The target is a predicted transcriptional regulator from Eubacteriales, possibly one domain of it: MGENTIGDSEYKLMELIWEYAPIASGELSNMCEMIHGWKKTTVYTMLKRLADKGFIRNEKSMITFIVGREQMQQQQSEELVTKNFKGSLPMFVNAFLGNGKKMSKEDAARLIDMIEEHTEE

Starting nanobody, numbered sequentially along its chain: QVQLQESGGGLVQPGGSLRLSCAASGRTVSTDVSSWFRQAPGKEREFVATANGLSGRTFYADSVQGRFTVSRDNAKNTVYLQMNSLKPEDTAVYYCAIRDSSSTYSNSVYWGQGTQVTVSS

Modelled complex:
Amino acid sequence: MGENTIGDSEYKLMELIWEYAPIASGELSNMCEMIHGWKKTTVYTMLKRLADKGFIRNEKSMITFIVGREQMQQQQSEELVTKNFKGSLPMFVNAFLGNGKKMSKEDAARLIDMIEEHTEE
Amino acid sequence: QVQLQESGGGLVQPGGSLRLSCAASGRTVSTDVSSWFRQAPGKEREFVATANGLSGRTFYADSVQGRFTVSRDNAKNTVYLQMNSLKPEDTAVYYCAIRDSSSTYSNSVYWGQGTQVTVSS
């Protein structure tokens, strides 16, 4: 994965930051210990990594986010398609549906509408 | 323009109670993330509490857990901090902060100007 993606544990931490920011890093580490069982040193290492990647800001232990949840979802999706499916959204969808998975007619209609709304005129 | 006005501070004896108010104009706070911070003279700003108006979840600093409670009155567009069993170490200027809960982009955090709480015999 590219430098602008995050792993599963970092995503779980971002979920708390999106939920509660602005918040102190100490309170985040307490929360992570209670919810996920992570040691405080692990949480501080992840916070530093997220800040270095430009996803959050840590100013005097006050944590805010730079990258929002929807923005992160878009970035992670784009990176996945670019890196693993040669930038082809159809290739990604085909792989996701490949083993006989079926989409409801309602979901299919919604996707068709969304695709039409995002096509070039 | 978004403006926040804290009120309800004052001088109180140890063991006493105060209710702080944060009245907002320029946006509806019903689904916002609302936070309280405090700053004592010569110290850095300290996290007190946060409440996500959309999810209903709250989180409190260890030093105030069980003594302080956040709440909201949507009709008055106001966020409250109920402070019970006050101690001299709770003496500080208290600030409210609000942020849109949508998490689409980084942090439009709005801050109030603060209200003084003094706990002294």

All structures and effects here are computed predictions, with no laboratory measurement behind them.

## Round 1

Problem: Label R57K+Y105A as a predicted gain, loss or neutral for binding.

Solution: Gain, and it becomes the running best. In CDR2, K57 gives up arginine's salt bridge to target E19, which gains a hydrogen bond from binder N52. In CDR3, A105 only grazes target Q71, where tyrosine packed. Neither change can be credited alone.

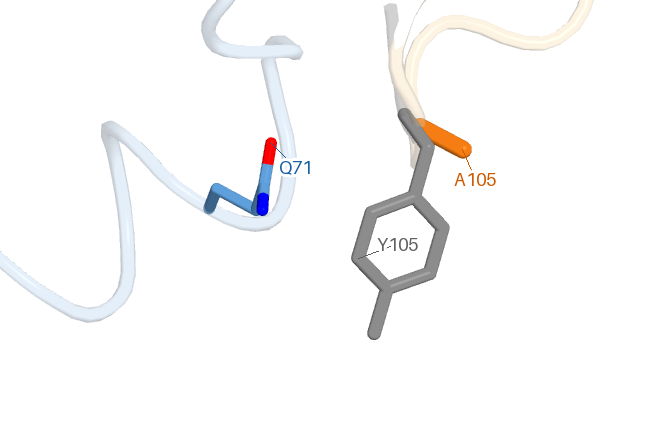
Y105A near target Q71, with the old side chain gray, the new one orange and the target blue. The close-ups each come from a single predicted structure, whose polar contacts are dashed; the text counts only contacts that most of the models share.

## Round 2

Problem: Would V33I+S103R be expected to lose grip on the target?

Solution: Yes, its predicted grip loosens greatly, leaving no reliable pose. In CDR3, S103 sits against target W18 and hydrogen-bonds to target R69. Arginine might repel R69, though the larger I33 in CDR1 could also be responsible.

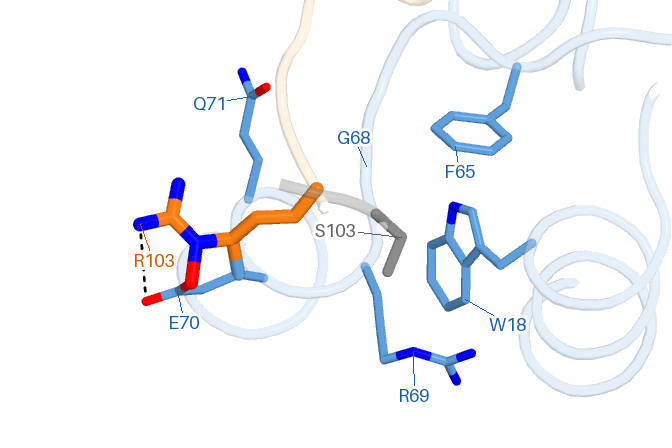
S103R near target W18, R69 and E70.

## Round 3

Problem: Characterise the predicted effect of S35A+R99T+S102K.

Solution: Unfavourable: modelled binding suffers. In CDR3, R99 hydrogen-bonds to the backbone of target W18 and A21, a reach threonine probably cannot match. Binder A35 still rests on target P22, and binder K102 only brushes target E70.

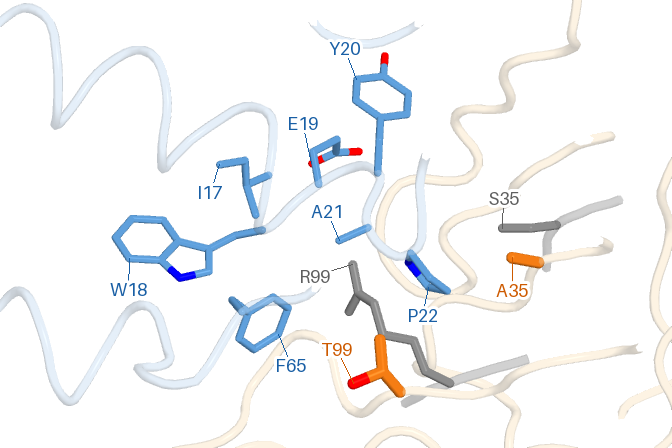
R99T and S35A near target W18, A21, P22 and F65.

## Round 4

Problem: How is predicted binding affected by S35L+F59W?

Solution: Negatively. W59 in CDR2 adds a hydrogen bond to target E27, and L35 in CDR1 stays on target P22. However, framework F37, F47 and W111 lose contact with target P22, I23 and M62 respectively, suggesting that the added bulk wedges the surfaces apart.

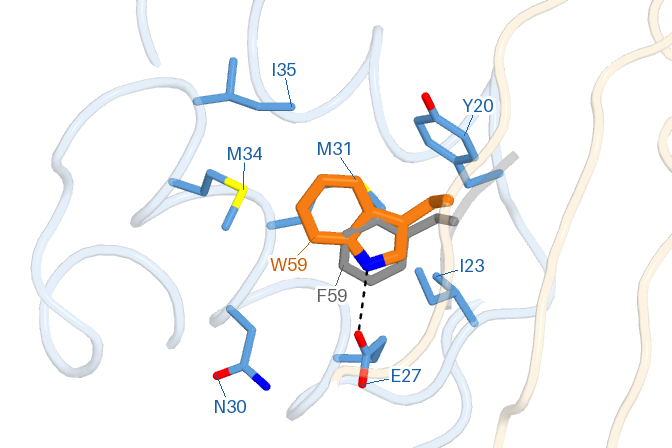
F59W near target Y20, E27 and M31.

## Round 5

Problem: Is the nanobody predicted to bind better or worse after N107S+S108Q?

Solution: Better, and both changes join the running best. In CDR3, N107 simply leans on target F65, whereas S107 also hydrogen-bonds to its backbone. The smaller residue may let the loop approach this strand. Binder position 108 has no lasting contact either way.

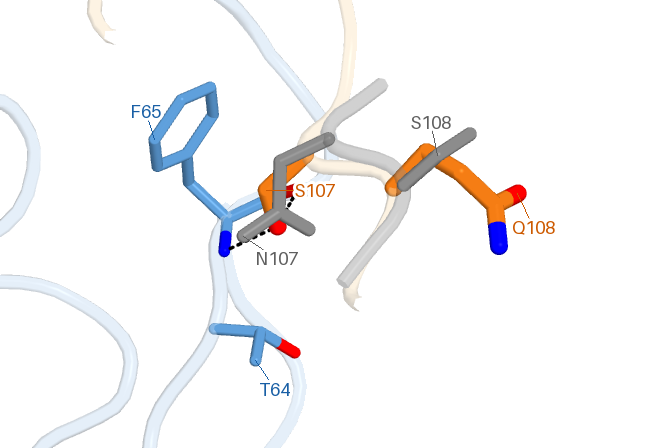
N107S and S108Q near target T64 and F65.

## Round 6

Problem: Is K57F+S106I a gain, a loss or neutral for predicted binding?

Solution: A large loss, with no dependable placement. Binder K57 lies against target E19 and Y20, and binder S106 against target I66. Removing a positive charge beside the acidic E19 may hurt, but there are no new contacts to check.

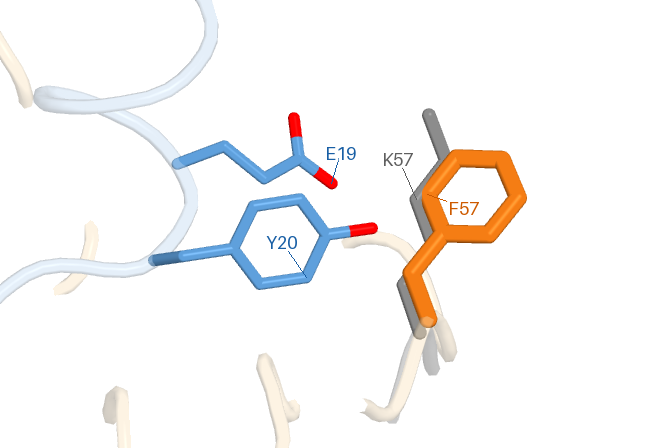
K57F near target E19 and Y20.

## Round 7

Problem: If S35T+S106N were made, would its modelled grip weaken?

Solution: Yes, it is predicted to loosen. Binder T35 sits more closely on target P22, while binder N106 trades serine's packing on target I66 for a hydrogen bond to the target's R57. These contacts do not clearly explain the decline.

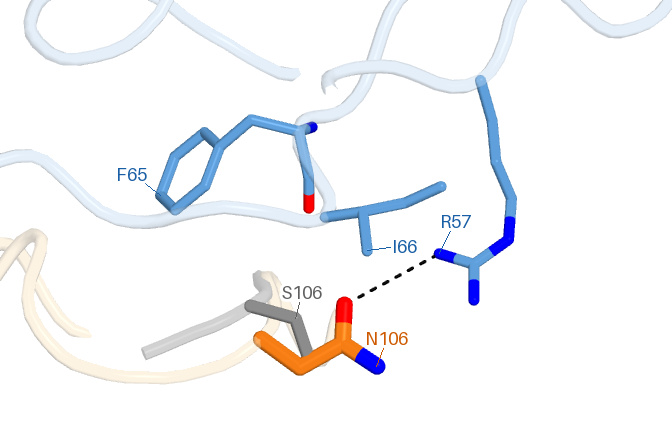
S106N near target R57, F65 and I66.

## Round 8

Problem: Characterise the effect of S35N+S55N on computed binding.

Solution: Strongly unfavourable, and the complex cannot be modelled with confidence. Binder S35 skims target P22, and S55 in CDR2 hydrogen-bonds to target E19. Asparagine may be too large for either site.

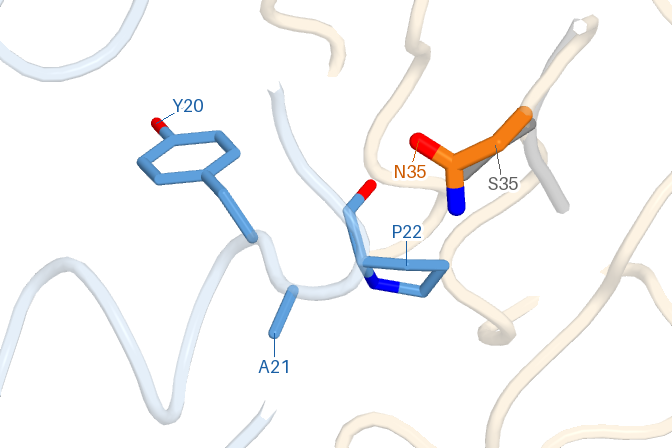
S35N near target Y20, A21 and P22.

## Round 9

Problem: How does S55F+S106D+S107G affect predicted binding?

Solution: Negatively. Phenylalanine cannot replace serine's hydrogen bond to target E19, and binder N52 loses its bond to that side chain too. Binder D106 and G107 keep only glancing contact with the target around F65, so either loop could be the cause.

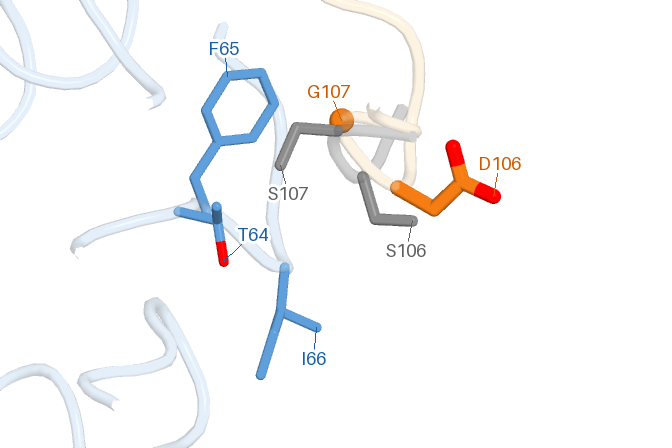
S106D and S107G near target T64, F65 and I66.

## Round 10

Problem: Would modelled binding be better or worse after T58Y+A97M?

Solution: Far worse, with no trustworthy pose. T58 in CDR2 and A97 in CDR3 only just reach target Y20 and P22 respectively. Light contact need not mean spare room, and the larger residues may crowd the interface or the nanobody itself.

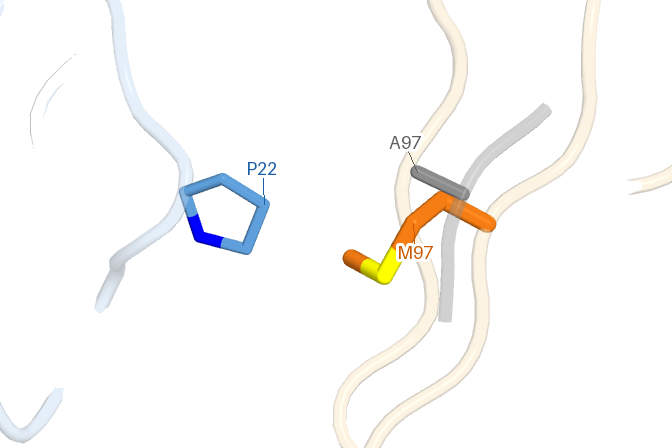
A97M near target P22.

## Round 11

Problem: Label S34A+S103G+S107G as gain, loss or neutral for predicted binding.

Solution: Gain, and all three enter the running best. Binder G103 gives up serine's bonds to target R69, G107 keeps a backbone bond to target F65, and A34 makes no stable contact. Binder S35 now packs against target P22 and hydrogen-bonds to its backbone. A more flexible CDR3 may allow better seating, though the contacts alone do not settle this.

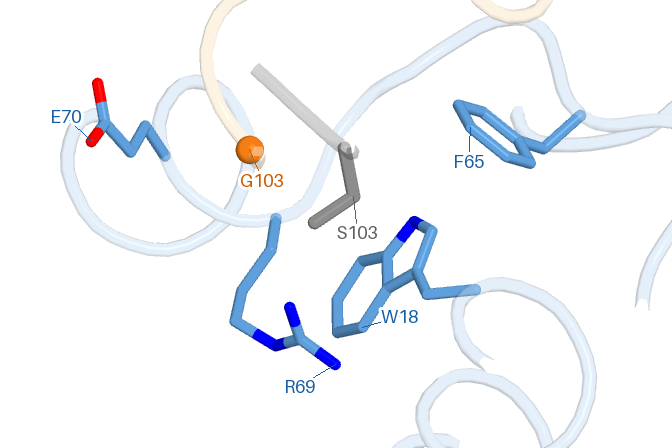
S103G near target W18, R69 and E70.

## Round 12

Problem: Would R99L+G107K be expected to lose grip?

Solution: Yes, its predicted grip loosens, and the pose shifts. Binder L99 lands on target M31, M34 and I35, while binder K107 forms a salt bridge with target E19 in place of glycine's bond to F65. As in round 3, losing arginine's bonds to the target backbone plausibly removes an anchor.

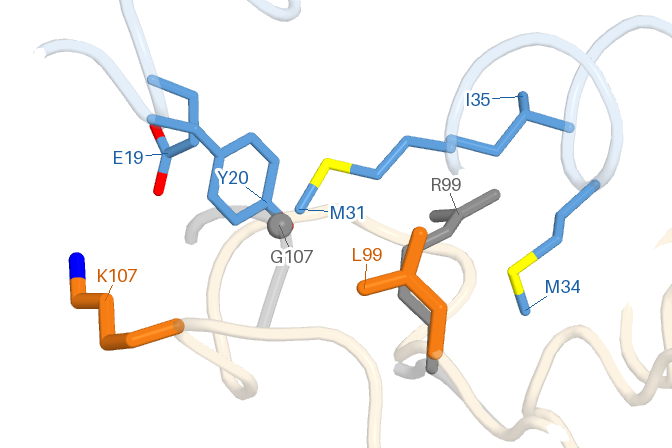
R99L and G107K near target E19, M31, M34 and I35, with the old binder laid onto the new pose.

## Round 13

Problem: Characterise the predicted effect of F59K+G103N.

Solution: Favourable: modelled binding improves, and this becomes the running best. The long chain of binder K59 preserves packing against target Y20 and M31 while its charged tip pairs with target E27. Binder N103 hydrogen-bonds to target R69 and the E70 backbone, which glycine hardly reached. Framework E44 also gains a salt bridge to target K60.

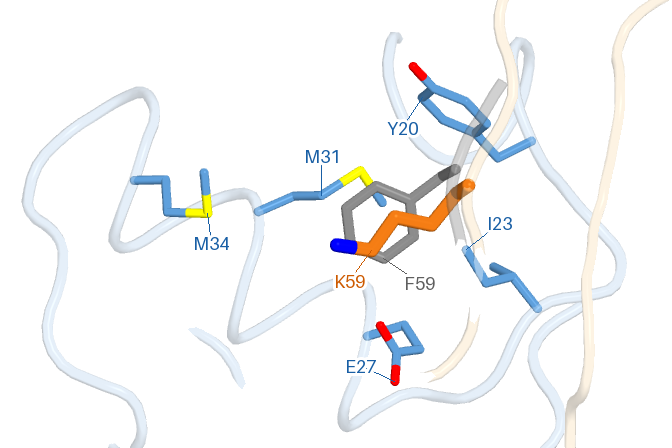
F59K near target Y20, I23, E27 and M31.

## Round 14

Problem: How is computed binding affected by K59F+G107A?

Solution: Negatively. Binder F59 covers much the same patch but cannot form the salt bridge to target E27, while binder A107 adds packing against target F65. This supports a role for the lysine's charge without isolating it.

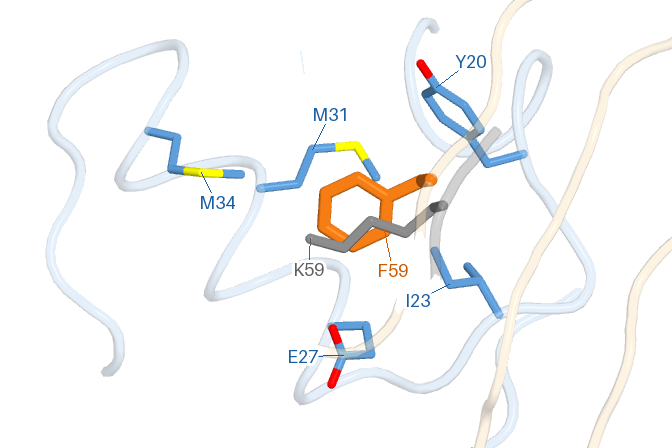
K59F near target Y20, E27, M31 and M34.

## Round 15

Problem: Is binding predicted to be better or worse after N103Y+A105W?

Solution: Worse, apparently. Binder Y103 spreads over target W18, E19 and R69 and hydrogen-bonds to E19, while binder W105, like alanine, scarcely meets the target. The added contacts do not account for the result.

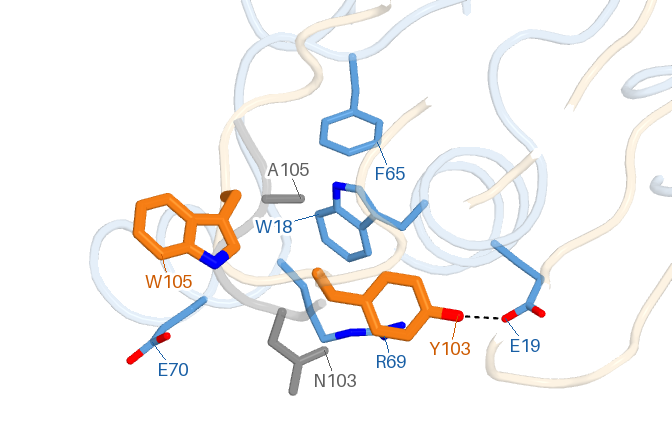
N103Y and A105W near target W18, E19 and R69.

## Round 16

Problem: Is T50Q+S55D a predicted gain, loss or neutral?

Solution: Loss. In CDR2, Q50 keeps threonine's hold on target Y20, but D55 replaces a hydrogen bond to target E19 with a nearby like charge. Repulsion is a likely cause, despite a new salt bridge from binder K57 to that glutamate.

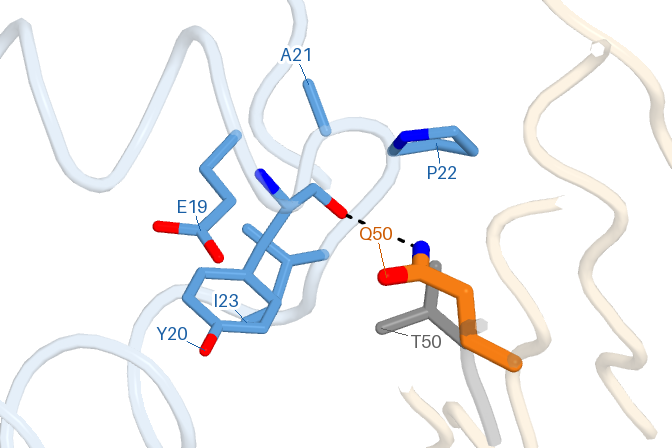
T50Q near target E19, Y20 and A21.

## Round 17

Problem: If K57R+G107L were made, would its predicted grip loosen?

Solution: Yes, greatly. Binder R57 touches target E19 and Y20 as lysine does, and binder L107 presses on target T64 and F65. Elsewhere, binder K59 loses its salt bridge to target E27 and binder V109 leaves target P22, suggesting that leucine's bulk disturbs the fit.

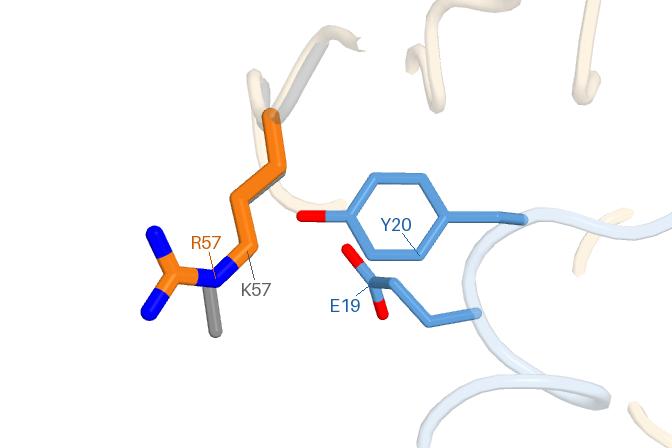
K57R near target E19 and Y20.

## What the target wants

The best design comes from round 13 and is predicted to bind far better than the start, with a confidently modelled interface. It carries S34A+R57K+F59K+S103N+Y105A+N107G+S108Q.

Its sequence is: QVQLQESGGGLVQPGGSLRLSCAASGRTVSTDVASWFRQAPGKEREFVATANGLSGKTKYADSVQGRFTVSRDNAKNTVYLQMNSLKPEDTAVYYCAIRDSSNTASGQVYWGQGTQVTVSS

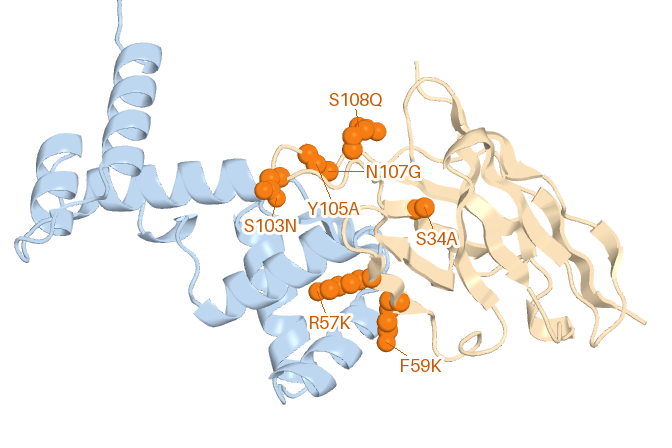
The final complex, with the target pale blue, the binder pale orange and side chains that differ from the start as orange spheres.

The predictions favour a polar, positively charged CDR2: T50 bonding to the backbone of target Y20, N52 and S55 donating hydrogen bonds to target E19, K57 alongside, and K59 pairing with target E27. In CDR3 they favour R99 reaching the backbone of target W18 and A21, a modest polar residue at 103 beside target R69, and glycine or serine at 107 beside target F65. Binder F37, F47, V109 and W111 supply hydrophobic cover for target P22, I23 and M62, while binder E44 pairs with target K60.

The predictions disfavour designs that replace binder S35, S55, R99 or S106, or put bulky residues at 103 or 107. Because every round combines changes, these preferences for single positions remain inferences.